Client: The target is a PH domain-containing protein from Flavobacterium: MNYSENHIFTYIVEFRGGTYCTQVHAENVEASISKWLDNIKKEKNEIMFLGDKTIHALECQINSPIYPPTQLDRLKNIWFLSLNSKSGSFSINIVKTSNS

The starting antibody Fv, numbered sequentially along each chain, is: VH: QVQLVQSGAEVKKPGASVKVSCKASGYTFKNDEINWMRQAPGQGLEWMGWILNYDGVTTYADKFQGRVTFTLDTSISTAYMELSRLRSDDTAVYYCAREKYIEGFGYDVIDIWGQGTLVTVSS VL: DVVMTQSPLSLPVTLGQPASISCRSSQSLLSIFGRNALHWYLQKPGQSPQLLIYLASIRDSGVPDRFSGSGSGTDFTLKISRVEAEDVGVYYCMQDLEEPYTFGQGTKLEIK

Predicted structure:
């Protein structure tokens, strides 16, 4: 039986001039994206302009991965992802965070 | 007194371009989107796309992709729609409309329309 | 594309009587957060469209309470409890859940 290891991914997200940081647990960076979206949905009332149409646009892009996270050139454990929405772009830096 | 005021009627020949302006007043222009619709004589409404006033990102309906361009001049709270390579079946009233984020519902709704701009394309 | 189908397309109504307009979508308009992405507009003769009802059932500011909207998912109804002369025009339903935004064909309401 294969063992799946959970890692911590730190999301540093810029949206409409605000910066929103959170952490999620996932096997890999690709799997971490849906975990991040689940977190942001729970906070929808705390982030201005994070409405129904915006979340829908994020889900559509995540479920149809045209542009997977791009590992930053010559860096380890850091990826970039850009998503578009009704209310603006999401510029996302993802860092695999050490447990210690 | 939220208002969208559009430029006047235009008559064009096939193959030309038209640029319609939409000036907003009475609200914070950068918080909302501008949508563009058209209505051919005696016909229903057709959505052309939107532009986000915050950063100028656009979406165009597939039918108009490659012929339509939306732009902004935020210093005068004005949106523009330019339609190129005009054909006689582009004859229509063109509308701009505000899409407003309703904070209590977390939803964007088209609520205010401009008065319309008739564009006639005839040889 | 989401197809919006209105019925009837022509609606002659006696002044003071109720009116009802149906709008059906080719797919569910229920959003992730449980909102019905269905809106009603009235285009009076010679005017641009004006918002009446948004999110299926919410009246826009200044819209008389004789207008009401109901429905969920794929089937929606606009009702006018007592038609007045100023209600004449073409009524459109519109969905904005999916791009392109799409409109019904319109229902022309007239006083007979």
């Amino acid at each position: 039986m294969n063992y799946s290891e959970n890692h911590i991914f730190t999301y540093i997200v810029e949206f409409r001039g605000g910066t929103y940081c959170t952490q999620v647990h996932a096997e890999n960076v690709e799997a971490s994206i849906s975990k991040w979206l689940d977190n942001i949905k729970k906070e929808k009332n705390e982030i201005m302009f994070l409405g129904d149409k915006t979340i829908h646009a994020l889900e559509c892009q995540i479920n149809s991965p045209i542009y997977p996270p791009t590992q930053l050139d010559r860096l380890k454990n850091i990826w970039f992802l850009s998503l578009n929405s009704k209310s603006g772009s999401f510029s996302i830096n993802i860092v695999k965070t050490s447990n210690s | 007194q939220v208002q969208l005021v559009q430029s006047g009627a235009e008559v064009k020949k096939p193959g030309a371009s038209v640029k319609v302006s939409c000036k907003a007043s009475g609200y914070t222009f950068k918080n909302d989107e501008i949508n563009w619709m058209r209505q051919a004589p005696g016909q229903g409404l057709e959505w052309m796309g939107w532009i986000l006033n915050y950063d100028g990102v656009t979406t165009y309906a597939d039918k108009f992709q490659g012929r339509v361009t939306f732009t902004l001049d935020t210093s005068i709270s004005t949106a523009y729609m330019e339609l190129s390579r005009l054909r006689s079946d582009d004859t229509a009233v063109y509308y701009c409309a505000r899409e407003k984020y309703i904070e209590g519902f977390g939803y964007d709704v088209i609520d205010i329309w401009g008065q319309g701009t008739l564009v006639t394309v005839s040889s | 594309d989401v197809v919006m189908t209105q019925s009837p397309l022509s609606l002659p109504v006696t002044l003071g009587q109720p009116a009802s307009i149906s709008c059906r979508s080719s797919q569910s308009l229920l959003s992730i957060f449980g909102r019905n992405a269905l809106h009603w507009y009235l285009q009076k003769p010679g005017q641009s469209p004006q918002l009446l009802i948004y999110l299926a059932s919410i009246r826009d500011s200044g819209v008389p309470d004789r207008f009401s909207g109901s429905g969920s998912g794929t089937d929606f109804t606009l009702k006018i409890s007592r038609v007045e002369a100023e209600d004449v025009g073409v009524y459109y339903c519109m969905q904005d859940l999916e791009e392109p935004y799409t409109f019904g064909q319109g229902t022309k309401l007239e006083i007979k």

Consultant: All structures and binding outcomes here are computed predictions, not measurements.

Client: If heavy-chain N31D, W50E, E99D and Y101I are made, does binding suffer?

Consultant: Yes, predicted binding suffers badly. In the starting design, our reference, heavy-chain Asn31 and Tyr101 rest against target Phe49, Trp50 lies against target Lys86, and Glu99 pairs with target Lys53 and Lys86. The variant has no reliable placement, so lost aromatic packing and a shorter acid are only plausible causes.

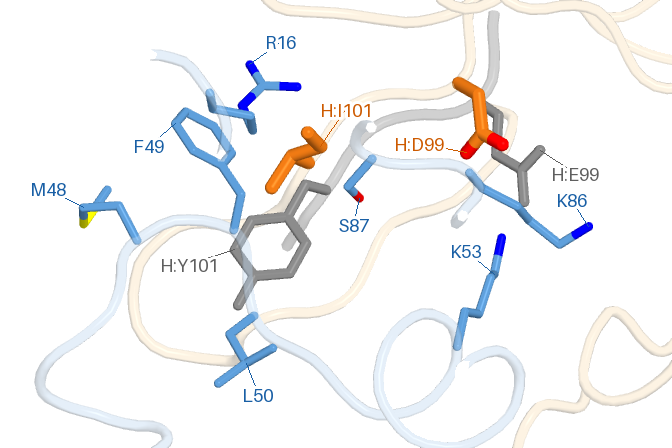
Heavy-chain Y101I and E99D near target Phe49, Lys53 and Lys86, with old side chains gray, new ones orange and target residues blue. The close-ups each come from a single predicted structure, whose polar contacts are dashed; only those that persist from model to model count as bonds in the text.

Client: What's the binding outcome of heavy-chain Y54Q with light-chain S31R?

Consultant: A large predicted reduction, with no dependable bound structure. Heavy-chain Tyr54 normally hydrogen-bonds to the backbone of target Arg16 and Gly17, and light-chain Ser31 to target Asp52. Glutamine may lack the reach, or arginine may be too bulky.

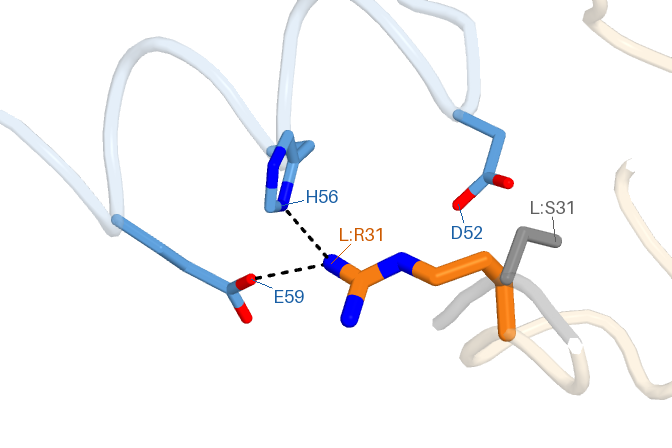
Light-chain S31R near target Asp52, His56 and Glu59.

Client: Do heavy-chain Y54A and Y101R with light-chain L97I and E98D leave binding intact?

Consultant: No, they severely impair predicted binding. The new contacts are uncertain, but the rings covering target Arg16 and Phe49 are gone, and shortening light-chain Glu98 may break its hydrogen bond to target His56.

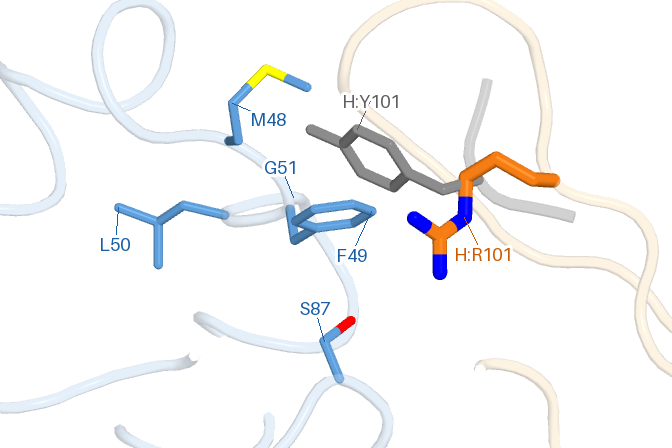
Heavy-chain Y101R near target Met48, Phe49 and Gly51.

Client: I'm thinking about heavy-chain L52N and V57L. Worth it?

Consultant: Probably, yes. A large gain is predicted, and this becomes the reference. In CDR-H2, Asn52 trades leucine's packing on target Ser87 for a hydrogen bond to the target Lys86 backbone, while the longer Leu57 reaches target Asn84. Heavy-chain Asp55 also gains hydrogen bonds to target Ser89. This closer fit apparently outweighs a lost salt bridge between heavy-chain Glu33 and target Lys86.

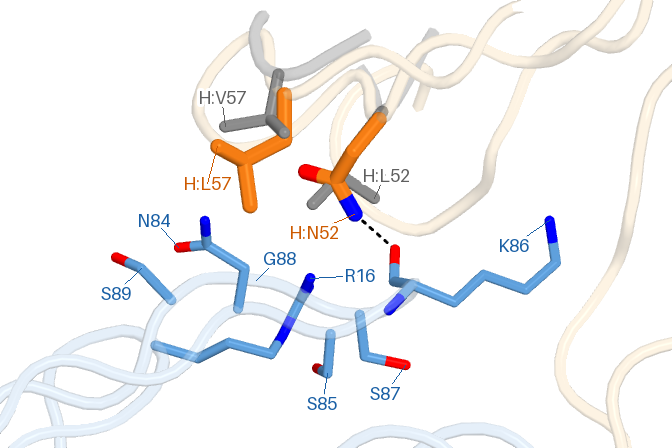
Heavy-chain L52N and V57L beside target Asn84 through Ser89.

Client: What happens to affinity with heavy-chain D108W and light-chain Y101D?

Consultant: Predicted affinity falls sharply. The tryptophan reaches target Phe49 and Ser87, but the backbone hydrogen bond from heavy-chain Asp108 to target Lys53 disappears. So do light-chain Tyr101's bonds to target Lys53 and Lys86, which aspartate seems too short to replace.

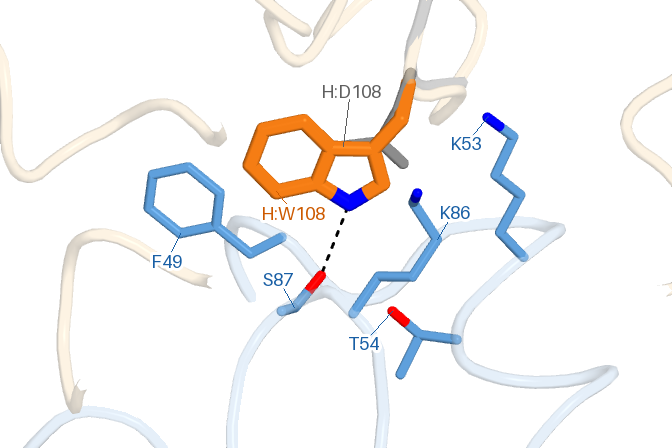
Heavy-chain D108W near target Phe49, Lys53 and Ser87.

Client: Does the variant with heavy-chain Y101D and light-chain D96G hold on as well?

Consultant: No, it is predicted to hold on far less well, and cannot be placed confidently. It removes both the ring over target Met48 and Phe49 and a light-chain salt bridge to target Lys53; either could matter.

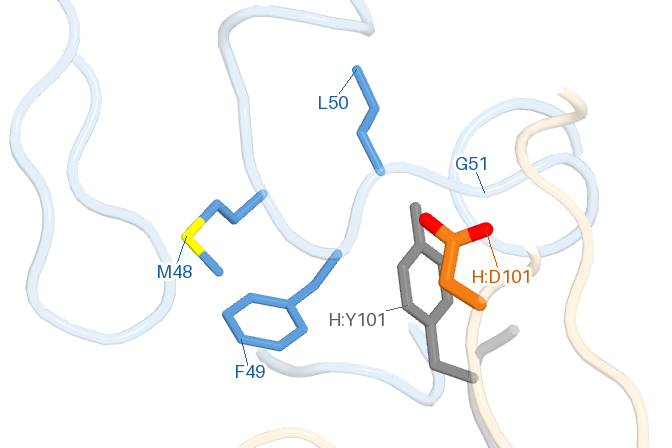
Heavy-chain Y101D beside target Met48 through Gly51.

Client: If heavy-chain N52T and light-chain E98R are made, does binding suffer?

Consultant: Yes, predicted binding drops. Threonine touches target Lys86 without asparagine's bond to its backbone, and arginine only grazes target His56, where glutamate makes a hydrogen bond. Light-chain Arg35 also loses its salt bridge to target Asp52. Contacts gained elsewhere apparently cannot compensate.

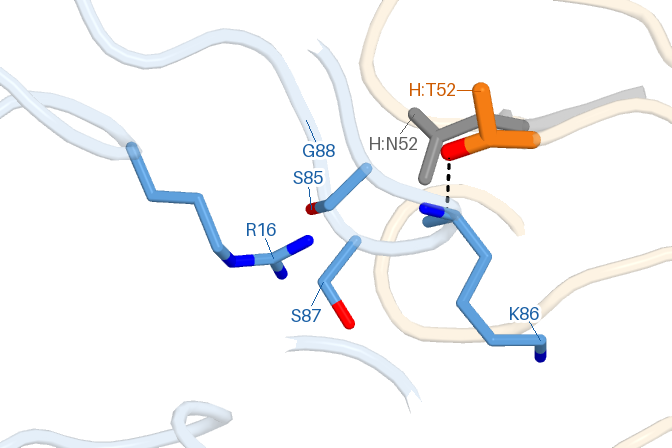
Heavy-chain N52T near target Lys86 and Ser87.

Client: What's the outcome of heavy-chain D55E with light-chain R35K and L97Y?

Consultant: A predicted improvement, so all three join the reference. Heavy-chain Glu55 keeps the hydrogen bonds to target Ser89, and its extra length adds packing there and on target Gly88. Light-chain Lys35 retains the salt bridge to target Asp52 and now nestles against it, though light-chain Ser31 loses its bond there. Light-chain Tyr97, like leucine, only brushes target His56. The added packing may explain the gain.

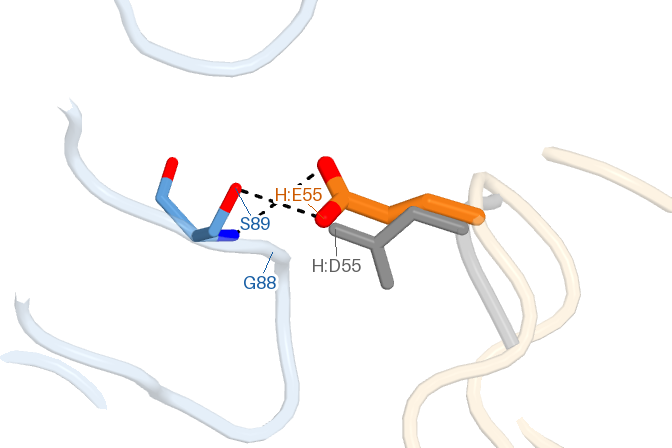
Heavy-chain D55E beside target Gly88 and Ser89.

Client: Do heavy-chain Y54L, L57P and Y107D leave binding intact?

Consultant: No, predicted binding is greatly impaired. Heavy-chain Leu54 touches target Arg16 without tyrosine's hydrogen bonds, and proline gives up the packing on target Asn84, Gly88 and Ser89. In CDR-H3, Asp107 replaces a ring lying across target Asp52 and Lys53 with a charge that probably repels the former.

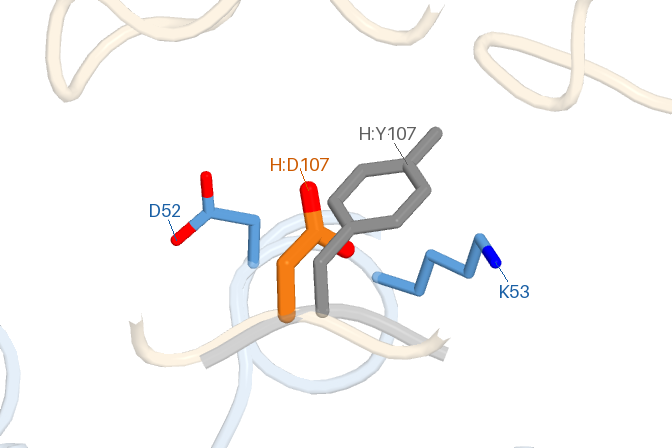
Heavy-chain Y107D beside target Asp52 and Lys53.

Client: Are heavy-chain K30T, L57I and E103D worth it?

Consultant: Not for binding; no real change is expected, so the reference stays. Threonine gains a backbone hydrogen bond to target Arg16, isoleucine loses contact with target Asn84, and aspartate still touches target Met48. The differences may cancel.

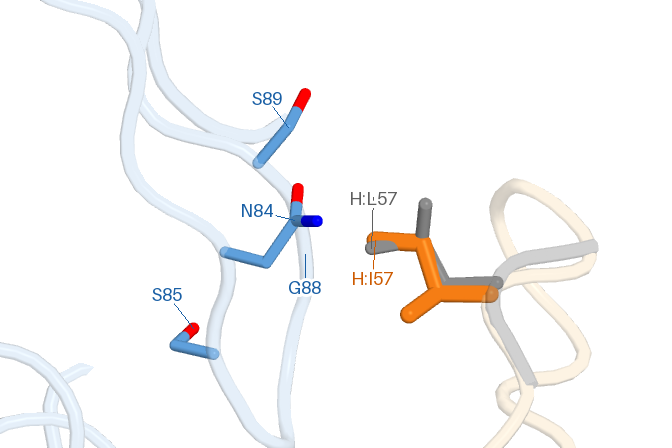
Heavy-chain L57I near target Asn84, Gly88 and Ser89.

Client: What happens to affinity with heavy-chain E99S and light-chain Y101D?

Consultant: Modelled affinity falls. Heavy-chain Glu99's salt bridges to target Lys53 and Lys86 give way to a serine hydrogen bond to the latter, and the light-chain tyrosine's bond to target Lys53 vanishes. Heavy-chain Asp108 now pairs with that lysine, perhaps cushioning the loss.

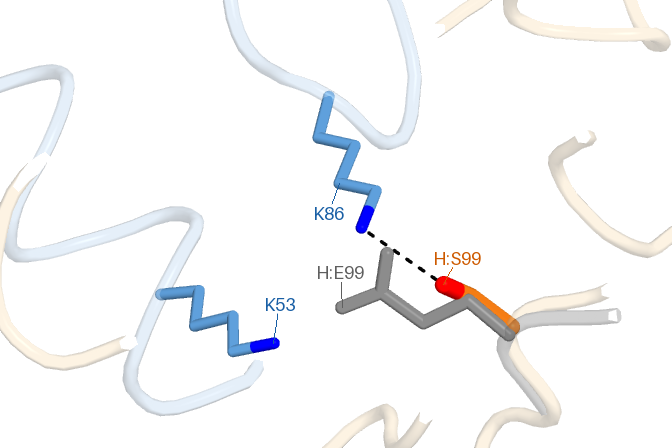
Heavy-chain E99S near target Lys53 and Lys86.

Client: Does the variant with heavy-chain E33D, Y101S and Y107M plus light-chain I32V hold on as well?

Consultant: No, its predicted hold is far weaker, with no trustworthy arrangement to inspect. Losing the CDR-H3 tyrosines that cover the target between Met48 and Lys53 is a likely cause, though heavy-chain Glu33's contact with target Lys86 may suffer too.

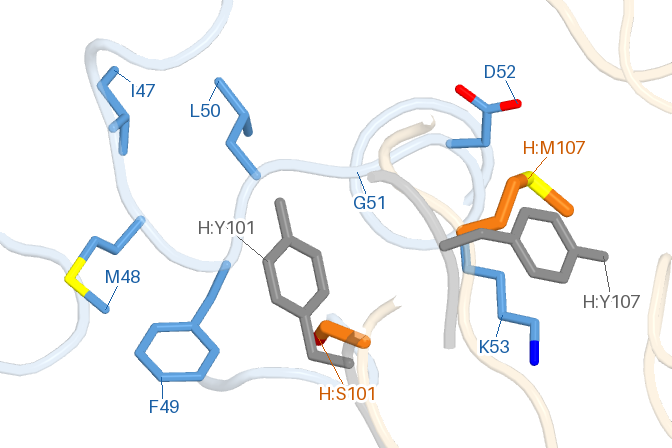
Heavy-chain Y101S and Y107M along target Ile47 through Lys53.

Client: If heavy-chain G106K and light-chain I32E are made, does binding suffer?

Consultant: No, predicted binding holds steady, and the reference is unchanged. Lysine keeps glycine's backbone bond to target Asp52 and reaches target Lys44 and Asn45. Glutamate, unlike isoleucine, pairs with target Lys41, but sits near the like-charged target Glu59. Light-chain Phe33 also loses contact with target Lys44, so gains and costs may balance.

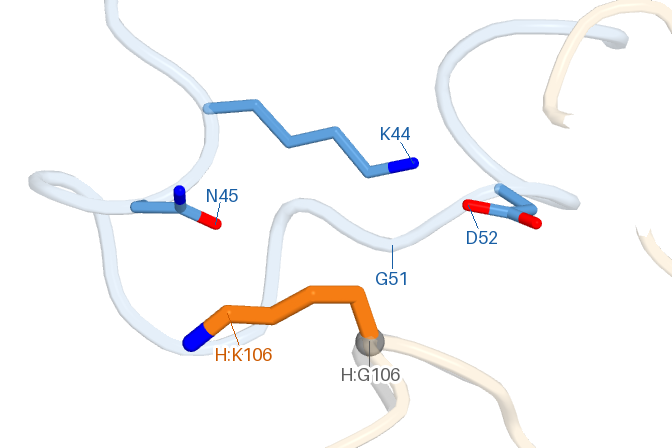
Heavy-chain G106K near target Lys44, Asn45 and Asp52.

Client: What's the outcome of heavy-chain E33W and Y54L?

Consultant: A predicted reduction. Tryptophan extends glutamate's contact with target Lys86 to target Phe49 and Ser87, but leucine forfeits the bonds to the target Arg16 and Gly17 backbone. Heavy-chain Asn52, Glu55 and Leu57 also lose contacts, suggesting that CDR-H2 sits less snugly.

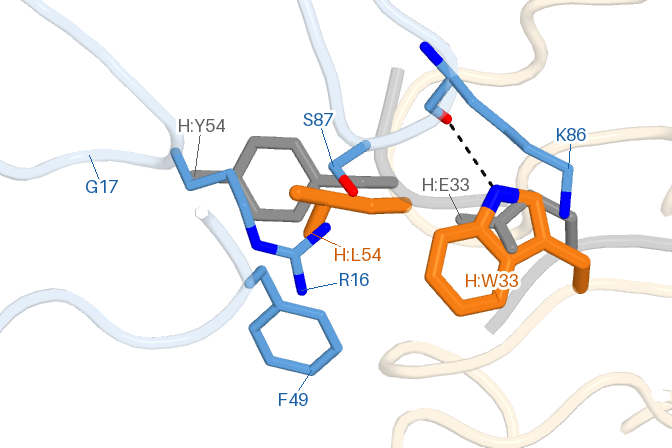
Heavy-chain E33W and Y54L near target Arg16, Phe49 and Lys86.

Client: Do heavy-chain Y101F and G106K with light-chain S31N and I32E leave binding intact?

Consultant: Yes, and predicted binding improves, making this the reference. Heavy-chain Phe101 still covers target Phe49 and Gly51 but exchanges target Met48 for Leu50. Heavy-chain Glu103 now hydrogen-bonds to the target backbone at Phe49, as heavy-chain Lys106 does at target Lys44 and Ile47. Light-chain Asn31 restores a bond to target Asp52, and light-chain Glu32 pairs with target Lys41. Since G106K with I32E is neutral, Y101F, S31N or both probably tip the balance, perhaps in concert with that pair.

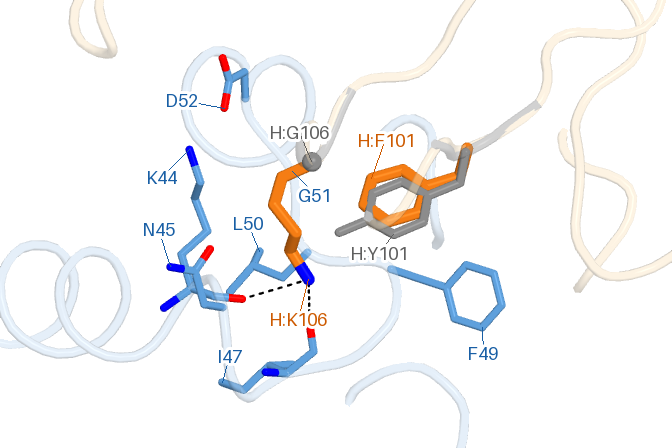
Heavy-chain G106K and Y101F near target Lys44, Ile47, Phe49 and Leu50.

Client: I'm considering heavy-chain Y54G, E55R and Y107M with light-chain F33G. Worth it?

Consultant: Probably not; binding is predicted to fall steeply, and no convincing complex emerges. The variant removes rings that rest on target Arg16, Asp52 and Ile55, and reverses the charge facing target Ser89. Their separate effects are unknown.

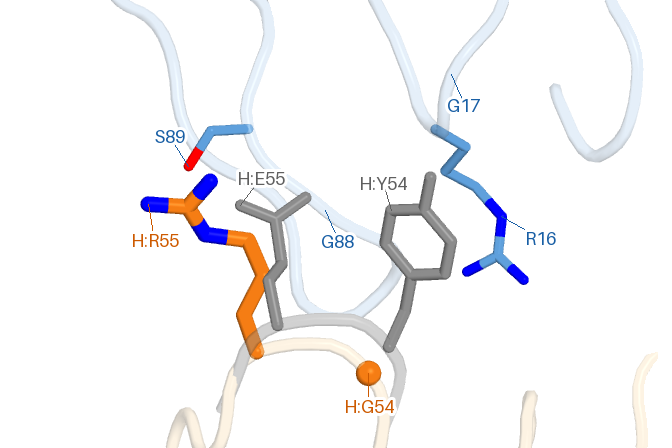
Heavy-chain E55R and Y54G near target Arg16, Gly17 and Ser89.

Client: What happens to affinity with heavy-chain Y54F and K106V plus light-chain F33L?

Consultant: Predicted affinity falls a long way. Phenylalanine still lies against target Arg16 but lacks the hydroxyl for bonding to the backbone. Valine cannot make lysine's bonds to target Lys44 and Ile47, and the light-chain leucine no longer reaches target Lys44. The remaining packing seems insufficient.

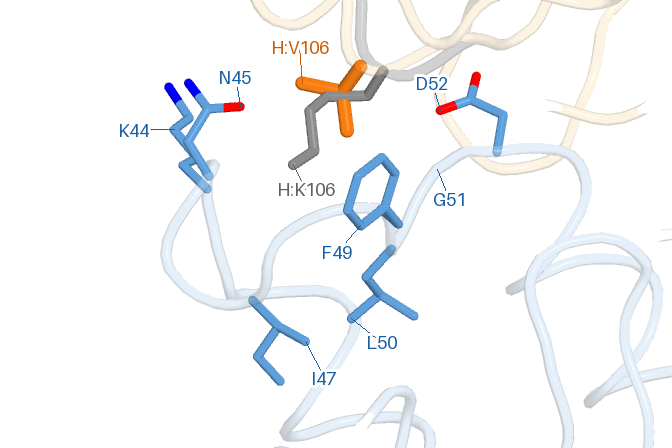
Heavy-chain K106V near target Lys44, Ile47 and Asp52.

Client: Which design comes out best overall?

Consultant: The one carrying heavy-chain L52N, D55E, V57L, Y101F and G106K with light-chain S31N, I32E, R35K and L97Y, predicted to bind far better than the start: VH: QVQLVQSGAEVKKPGASVKVSCKASGYTFKNDEINWMRQAPGQGLEWMGWINNYEGLTTYADKFQGRVTFTLDTSISTAYMELSRLRSDDTAVYYCAREKFIEGFKYDVIDIWGQGTLVTVSS VL: DVVMTQSPLSLPVTLGQPASISCRSSQSLLNEFGKNALHWYLQKPGQSPQLLIYLASIRDSGVPDRFSGSGSGTDFTLKISRVEAEDVGVYYCMQDYEEPYTFGQGTKLEIK

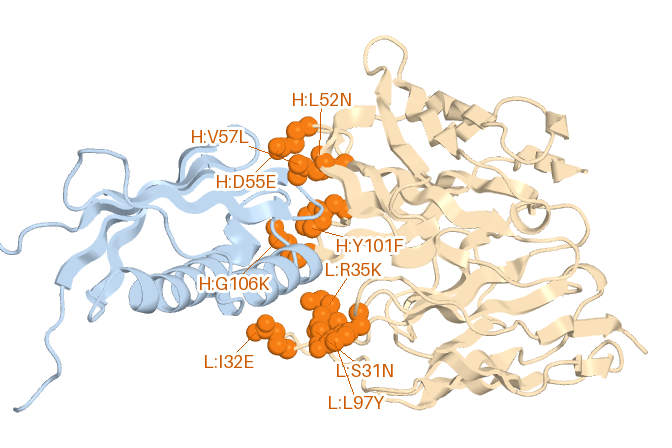
The final complex, with the target pale blue, the binder pale orange and substituted side chains as orange spheres.

Client: What does this target want from a binder?

Consultant: The predictions favor acids and hydrogen-bond partners around target Lys53 and Lys86: heavy-chain Glu99 and Asp108, and light-chain Asp96 and Tyr101. They favor rings at heavy-chain 101 and 107 and light-chain 33, over the target's Phe49 to Ile55 stretch, with light-chain Asn31 and Lys35 meeting target Asp52. Exposed target backbone suits the hydrogen-bonding side chains of heavy-chain Asn52, Tyr54, Glu55 and Lys106, with heavy-chain Leu57 adding nonpolar packing.

They disfavor stripping those rings, replacing heavy-chain Tyr54, removing the target lysines' partners or putting an acid beside target Asp52. Because every variant combines substitutions, each single-position preference remains an inference.